# A nanobody against a phage tail assembly chaperone

The starting design is a nanobody that lies with its CDR3 along a helix and the following loop of its target, a phage tail assembly chaperone from Hyphomicrobiales. All structures and outcomes here are computed predictions, and real binding may differ.

Target: MTELPWDDIMSSAMGILKWPPDLFWKATFYEFTAAMRGHFVSQGIDVTPPMTRDEFLTMKAEDEARESNKRMPDA

Starting design: QVQLQESGGGSVQAGGSLRLSCVASGSISSINFMDWYRQAPGKQRELVAGITRDGETVYGDFVKGRFTISRDNAKNTVYLQMDSLKPEDTAVYYCAARSRTGFGLNLRYWGHGTQVTVSS

This is the structural model for those sequences.
Amino acid sequence: MTELPWDDIMSSAMGILKWPPDLFWKATFYEFTAAMRGHFVSQGIDVTPPMTRDEFLTMKAEDEARESNKRMPDA
Amino acid sequence: QVQLQESGGGSVQAGGSLRLSCVASGSISSINFMDWYRQAPGKQRELVAGITRDGETVYGDFVKGRFTISRDNAKNTVYLQMDSLKPEDTAVYYCAARSRTGFGLNLRYWGHGTQVTVSS
Repeated sequence: MTELPWDDIMSSAMGILKWPPDLFWKATFYEFTAAMRGHFVSQGIDVTPPMTRDEFLTMKAEDEARESNKRMPDA
Repeated sequence: QVQLQESGGGSVQAGGSLRLSCVASGSISSINFMDWYRQAPGKQRELVAGITRDGETVYGDFVKGRFTISRDNAKNTVYLQMDSLKPEDTAVYYCAARSRTGFGLNLRYWGHGTQVTVSS
């Protein structure tokens, strides 16, 4: 399991989502990612599933899979 | 966080050529794919071409060798060279970019689109 990028998580939660510190320390990572998904969708940014190898090959474009062989586990 | 700006659209007669450009700006270090899509009136948006950071390419079936995607990493720009244009290529062409956040979300950003019109 890769260590989570806590600086990015904290800055996103408090700076983008406007969470007070109290909420940040109580919330789960699942709740954080759900809130960030909602934020991105509200901005017109698609949140997509990870591109599978088959989808990648269908598009005939290589994912940066060499850097992402070891995907982060699901929360 | 990522902004995409298309350019190079316009009107051309059948058999002609156009070159589209898409410049990415903002938080671009996380972008791992850039794609072109198109949408004609009353039709679904469809993939035209895509390119990875490493330069590997994919094309939609209808392209049949007429279009070429390329990139300039120094300028954070992708290009779509469109040759042998046909009236059915008339559409709004959209640039898209995909990135991955450090906390596991995969994002796709869209440009505003540029009109391509091919007259018979």

Numbering is sequential along each chain, not by an antibody scheme. In CDR3, F103, L105 and L107 cover a largely hydrophobic surface that includes target F29, M36, F40 and I45. Binder N106 and R108 pair backbone to backbone with target T48 and D46, and framework W110 also hydrogen-bonds to that aspartate. CDR1 and CDR2 rest against the target between M51 and K60. Each round alters the parent sequence, meaning the best design so far.

1. The first changes are N32H/V58D/L107F. N32 has no lasting contact, V58 in CDR2 lies against target M59 and K60, and L107 against target F40 and I45. Predicted binding is greatly reduced, and no reliable complex emerges. Phenylalanine may crowd the leucine's site, or aspartate may sit poorly against methionine.

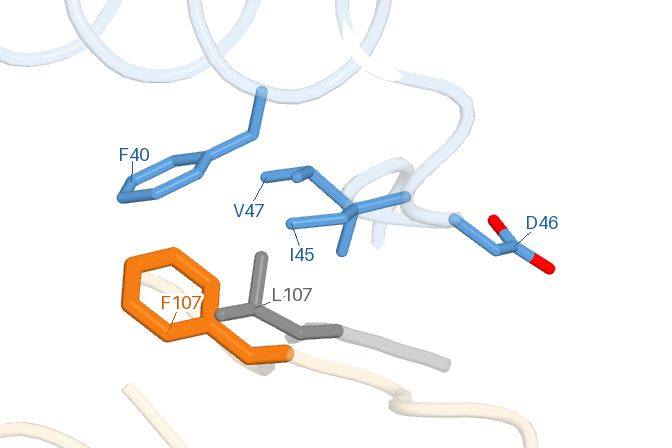
L107F near target F40, I45, D46 and V47, with the old side chain gray, the new one orange and target residues blue. Dashes in these pictures mark polar contacts in a single prediction; the discussion ignores those that don't recur across predictions.

2. I28T/F33R/E56I spans CDR1 and CDR2. I28 has no steady partner, F33 rests on target M51 and F56, and E56 grazes target F56 and K60. Predicted binding is essentially unchanged, so the parent stays. The nanobody shifts, with R33 brushing target E55 and I56 brushing target T58 and M59. The ring at 33 appears dispensable.

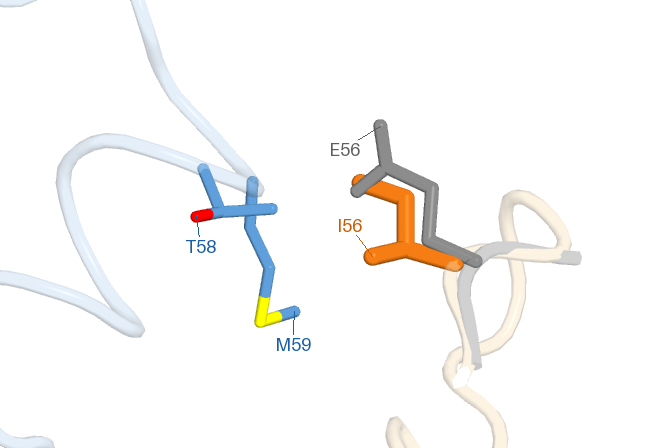
E56I near target T58 and M59, with the old binder laid onto the new pose.

3. N32W/E56Q replaces the uninvolved N32 and again E56, at the edge of target F56 and K60. The variant is expected to bind about as well as the parent and is not kept. W32 only skims target M51, and Q56 target L57 and K60, probably burying too little surface to matter.

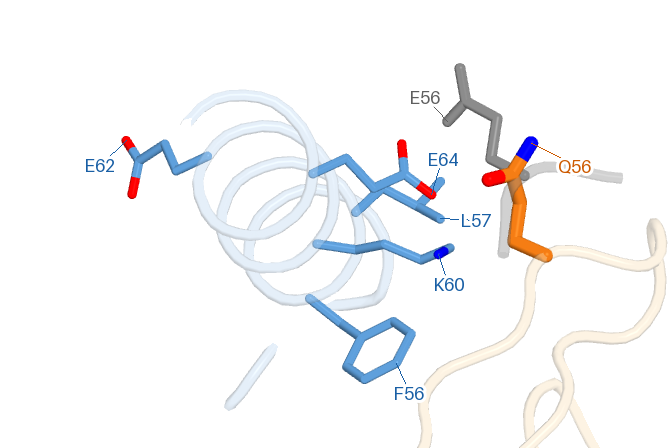
E56Q with target F56, L57 and K60.

4. F33V/D54Q shrinks the side chain lying on target M51 and F56 and alters a CDR2 aspartate with no regular contact. Predicted binding is about the same, and the parent is retained. The pose moves and neither new residue engages the target, again suggesting that F33 contributes little.

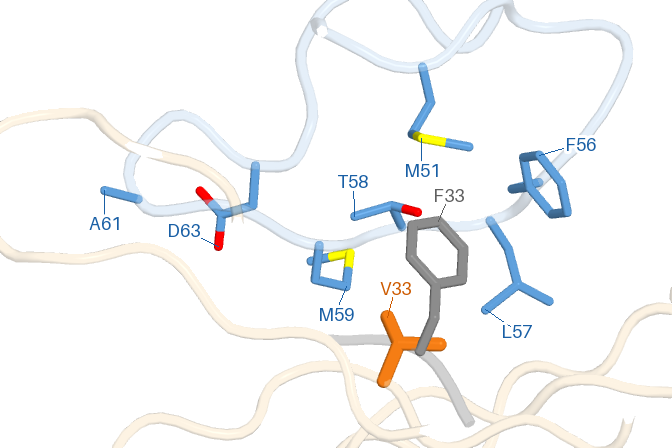
F33V with target M51, F56 and M59.

5. In Y59F/F103Y, the CDR2 tyrosine has no steady contact, while F103 sits among target I9, F29, F32 and M36. Predicted binding is improved, and this becomes the parent sequence. Y103 keeps the same neighbours and F59 stays unengaged. Tyrosine preserves the aromatic packing, but the contacts do not explain the gain or assign it to either change.

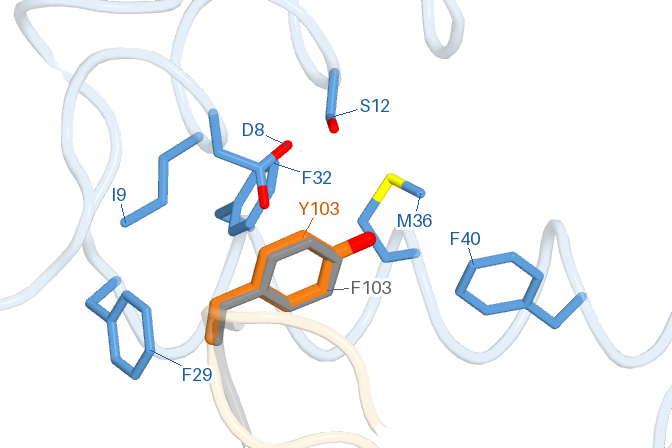
F103Y among target I9, S12, F29, F32 and M36.

6. Y103D/Y109M replaces two CDR3 rings, one on target I9, F29, F32 and M36, the other on target I45. A far weaker binder is expected, and it cannot be placed with confidence. The likeliest cause is aspartate, which gives up the ring's surface and is costly to strip of water among hydrophobic residues.

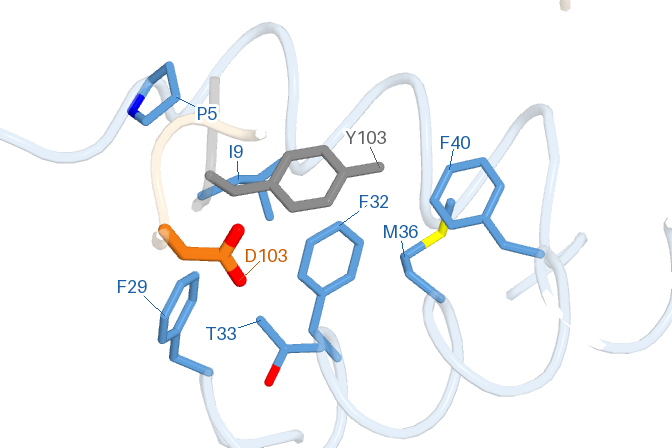
Y103D laid onto the earlier pose, near target I9, F29, F32 and M36.

7. Next is E56Q/L105D. In this parent, E56 forms a salt bridge with target R53 and leans on target F56, while L105 lies along target M36, R37 and F40. Predicted binding falls sharply, leaving no dependable pose. Q56 is tolerated in round 3, albeit in an earlier parent, so suspicion falls on D105, whose charge probably suits this surface poorly despite the nearby arginine.

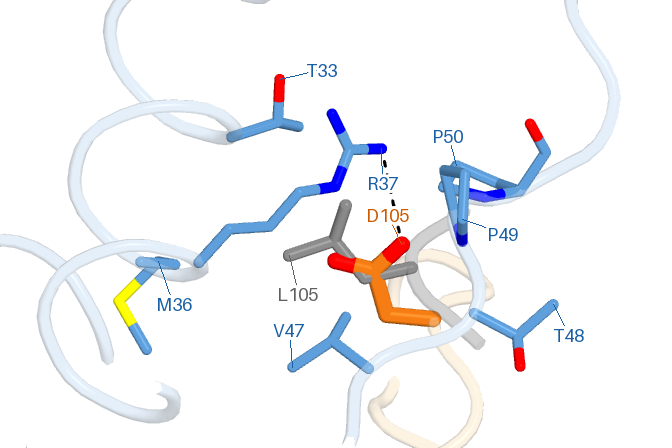
L105D beside target T33, M36 and R37.

8. Y103F/Y109T removes the hydroxyl from the ring among target I9, F29, F32 and M36, and shortens the residue covering target I45. Predicted binding is reduced. In a shifted pose, F103 keeps those partners, but T109 hardly reaches the isoleucine. Lost packing there is a plausible cause, although the missing hydroxyl at 103 may also count.

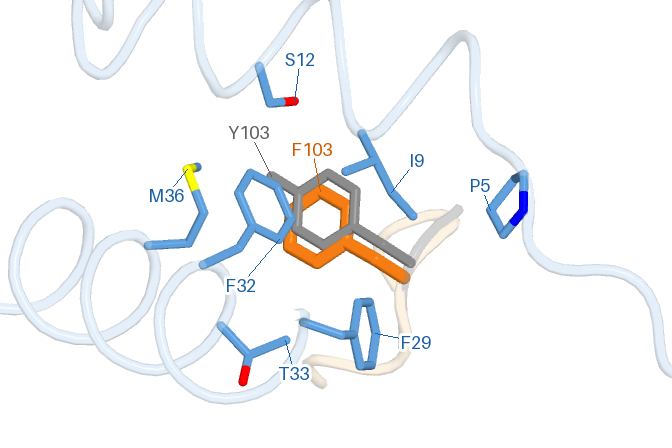
Y103F among target I9, S12, F29, F32 and M36.

9. V58L/R98W/R108T alters V58, now on target F56 and K60, and two CDR3 arginines. R98 touches target M51, while R108 meets target T48 and holds target D46 by both backbone and salt bridge. The variant is expected to bind far more weakly, with no convincing placement. Threonine cannot keep the salt bridge, and tryptophan may be too bulky at 98.

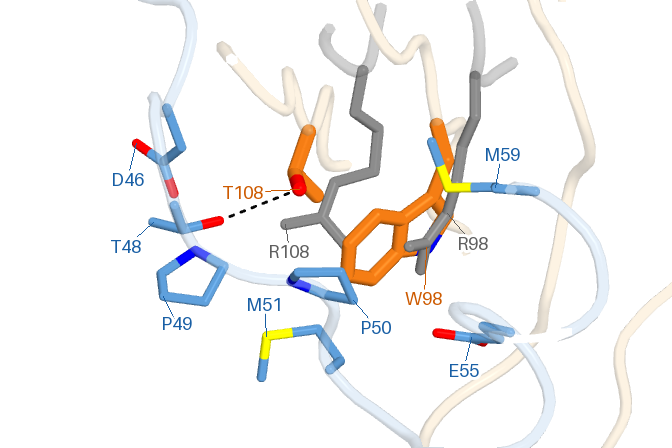
R108T and R98W with target D46, T48 and M51.

10. L105Y/L107M exchanges the leucine on target M36, R37 and F40 and the one on target F40 and I45. Predicted binding is greatly reduced, and the pose becomes uncertain. Both replacements can make nonpolar contacts, so shape seems to matter at one or both sites.

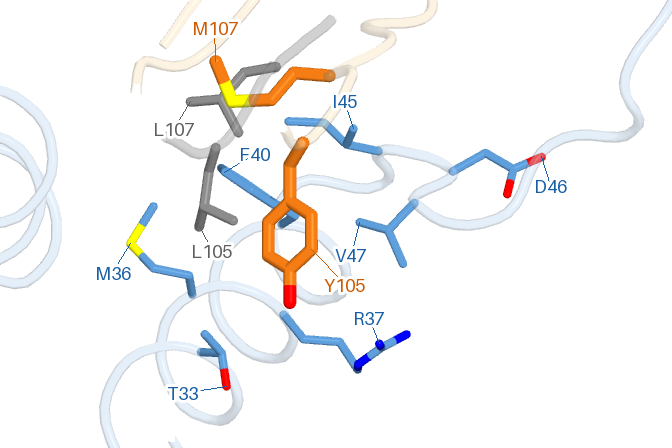
L105Y and L107M against target M36, R37, F40 and I45.

11. With F33L/L107W, the affected contacts are target M51 and F56 for the phenylalanine, and target F40 and I45 for the leucine. A much weaker binder is predicted, without a trustworthy complex. Since position 33 accepts other residues in earlier rounds, the large indole at 107 is the likelier problem.

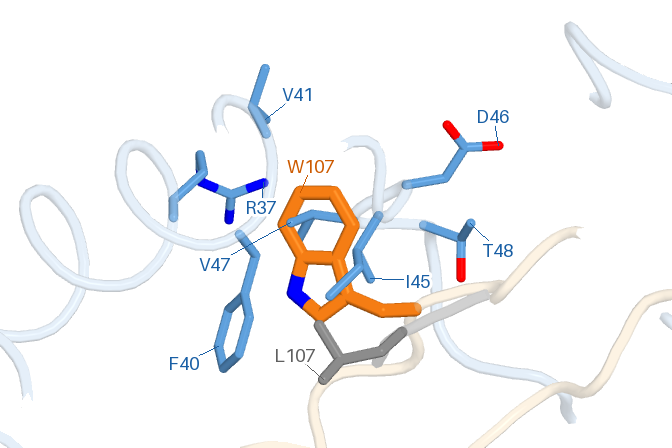
L107W laid onto the earlier pose, near target F40, I45 and V47.

12. E56P/T101E replaces the glutamate contacting target R53 and F56 and the CDR3 threonine resting on target F40. Predicted binding drops steeply. Neither new residue keeps a steady contact. Proline may distort CDR2, or a carboxylate may be unwelcome beside the target's phenylalanine.

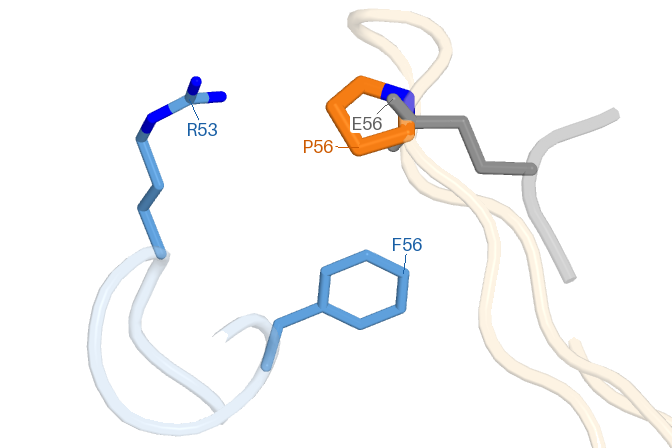
E56P with target R53 and F56.

13. E56D/G102P/N106M shortens that same glutamate and alters two CDR3 residues. G102 grazes target P5 and D8, while N106 hydrogen-bonds to target T48 and touches target P49 and P50. A stronger binder is expected, and all three changes are carried forward. The pose shifts: D56 lets go, P102 packs against target P5 and D8, and M106 lies on target T48, keeping the backbone pairing. Binder Y103 gains packing and a hydrogen bond with target S12. Proline may stiffen the loop as well as add surface, though its share is not isolated.

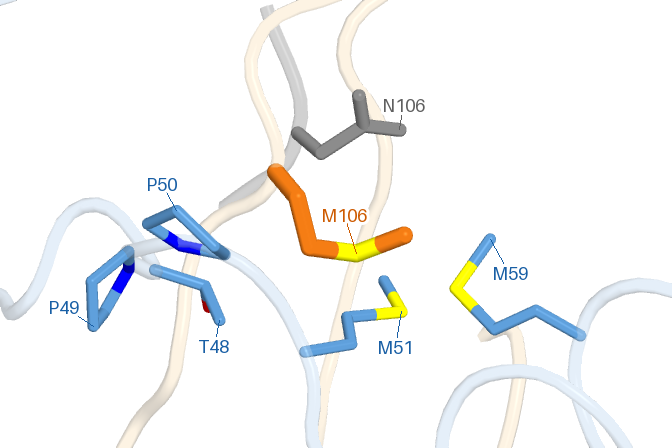
N106M beside target T48, P49, P50 and M51.

14. N32D/M106N puts a charge at an unengaged CDR1 position and restores asparagine where methionine lies on target T48. Predicted binding is reduced. N106 still pairs with that threonine, but the nanobody moves, and binder Y103 loses target S12 while binder Q1 loses its hydrogen bond to target Q43. Methionine may favor the better pose, though D32 could be responsible.

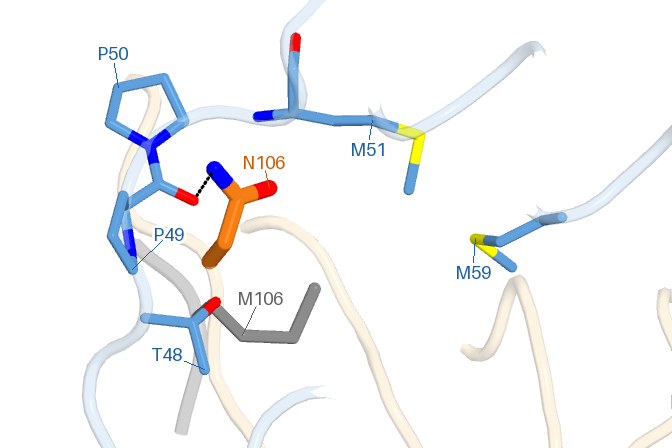
M106N beside target T48, P49, P50 and M51.

15. T52E/S99I changes a CDR2 and a CDR3 residue, neither in steady contact in this parent. Predicted binding is improved, making this the parent sequence. Neither new side chain engages the target, and binder T101 loses its packing with target F40, so the contacts leave the gain unexplained.

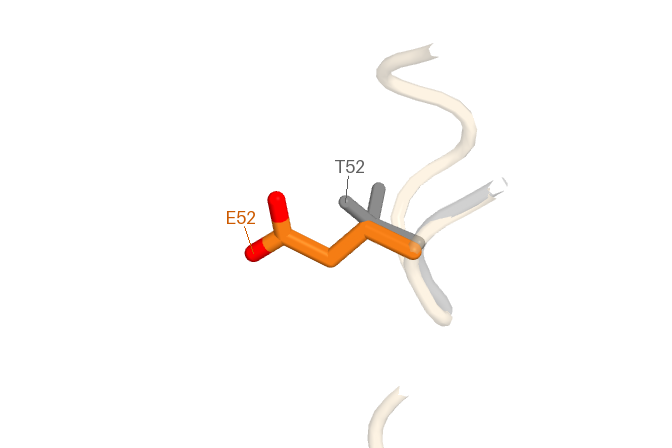
T52E with the old binder laid onto the new pose and no target residue close enough to draw.

16. Y103D/Y109R introduces charges in place of the rings now on target F29, F32 and M36 and on target I45. The variant is expected to be a far weaker binder and finds no credible pose. As in round 6, aspartate in the aromatic site is the probable cause, though again position 109 changes too.

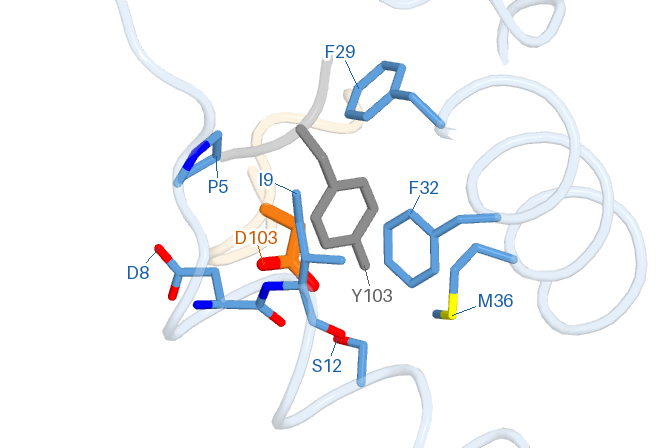
Y103D laid onto the earlier pose, near target F29, F32 and M36.

17. L107Q/R108S replaces the leucine against target F40, I45 and V47 and the arginine whose backbone pairs with target D46. Predicted binding is severely reduced, with no well-defined complex. Serine could in principle keep a backbone bond, which points toward polar glutamine in a hydrophobic site as the larger cost.

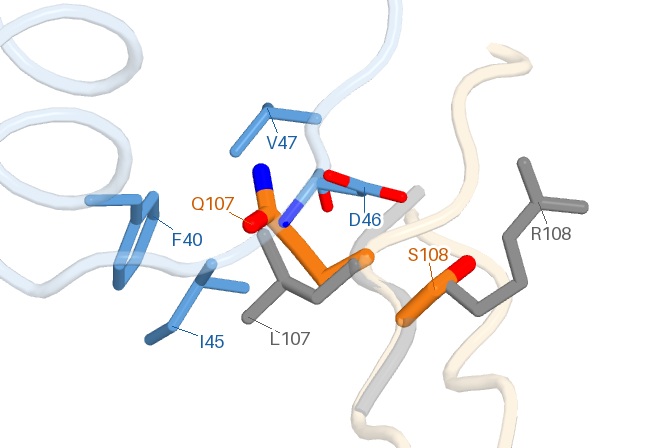
L107Q and R108S laid onto the earlier pose, near target F40, I45, D46 and V47.

The best design is that of round 15, carrying T52E/E56D/Y59F/S99I/G102P/F103Y/N106M. Its predicted binding is greatly improved over the start, and its modelled interface is moderately confident.

Final design: QVQLQESGGGSVQAGGSLRLSCVASGSISSINFMDWYRQAPGKQRELVAGIERDGDTVFGDFVKGRFTISRDNAKNTVYLQMDSLKPEDTAVYYCAARIRTPYGLMLRYWGHGTQVTVSS

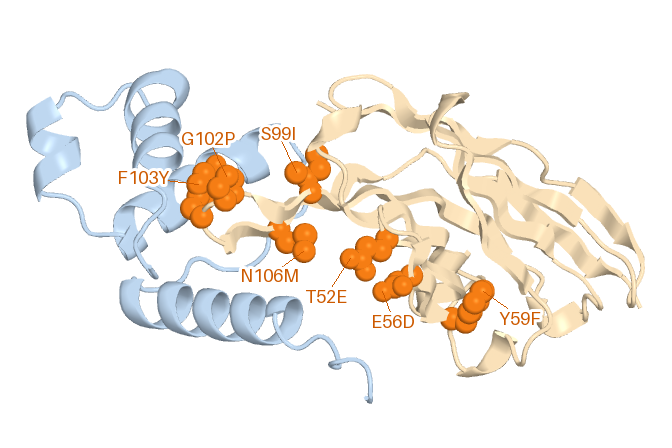
The final complex, with the target pale blue, the binder pale orange and side chains that differ from the start as orange spheres.

The predictions favor an interface carried by CDR3. They want an aromatic residue at 103, tyrosine in the best designs, against target F29, F32 and M36, leucines at 105 and 107 around target F40, and tyrosine at 109 over target I45. Binder positions 106 and 108 should keep their backbone pairing with target T48 and D46, supported by framework W110. Proline at 102, methionine at 106 and arginine at 108 belong to the favored combination, though none is tested alone. Binder positions 33 and 56 accept several side chains, and CDR1 and CDR2 end with no steady contacts. The changes to avoid, all inferred from combined substitutions, are acidic residues at 101, 103 or 105, bulkier or polar replacements for the two leucines, and loss of the ring at 109.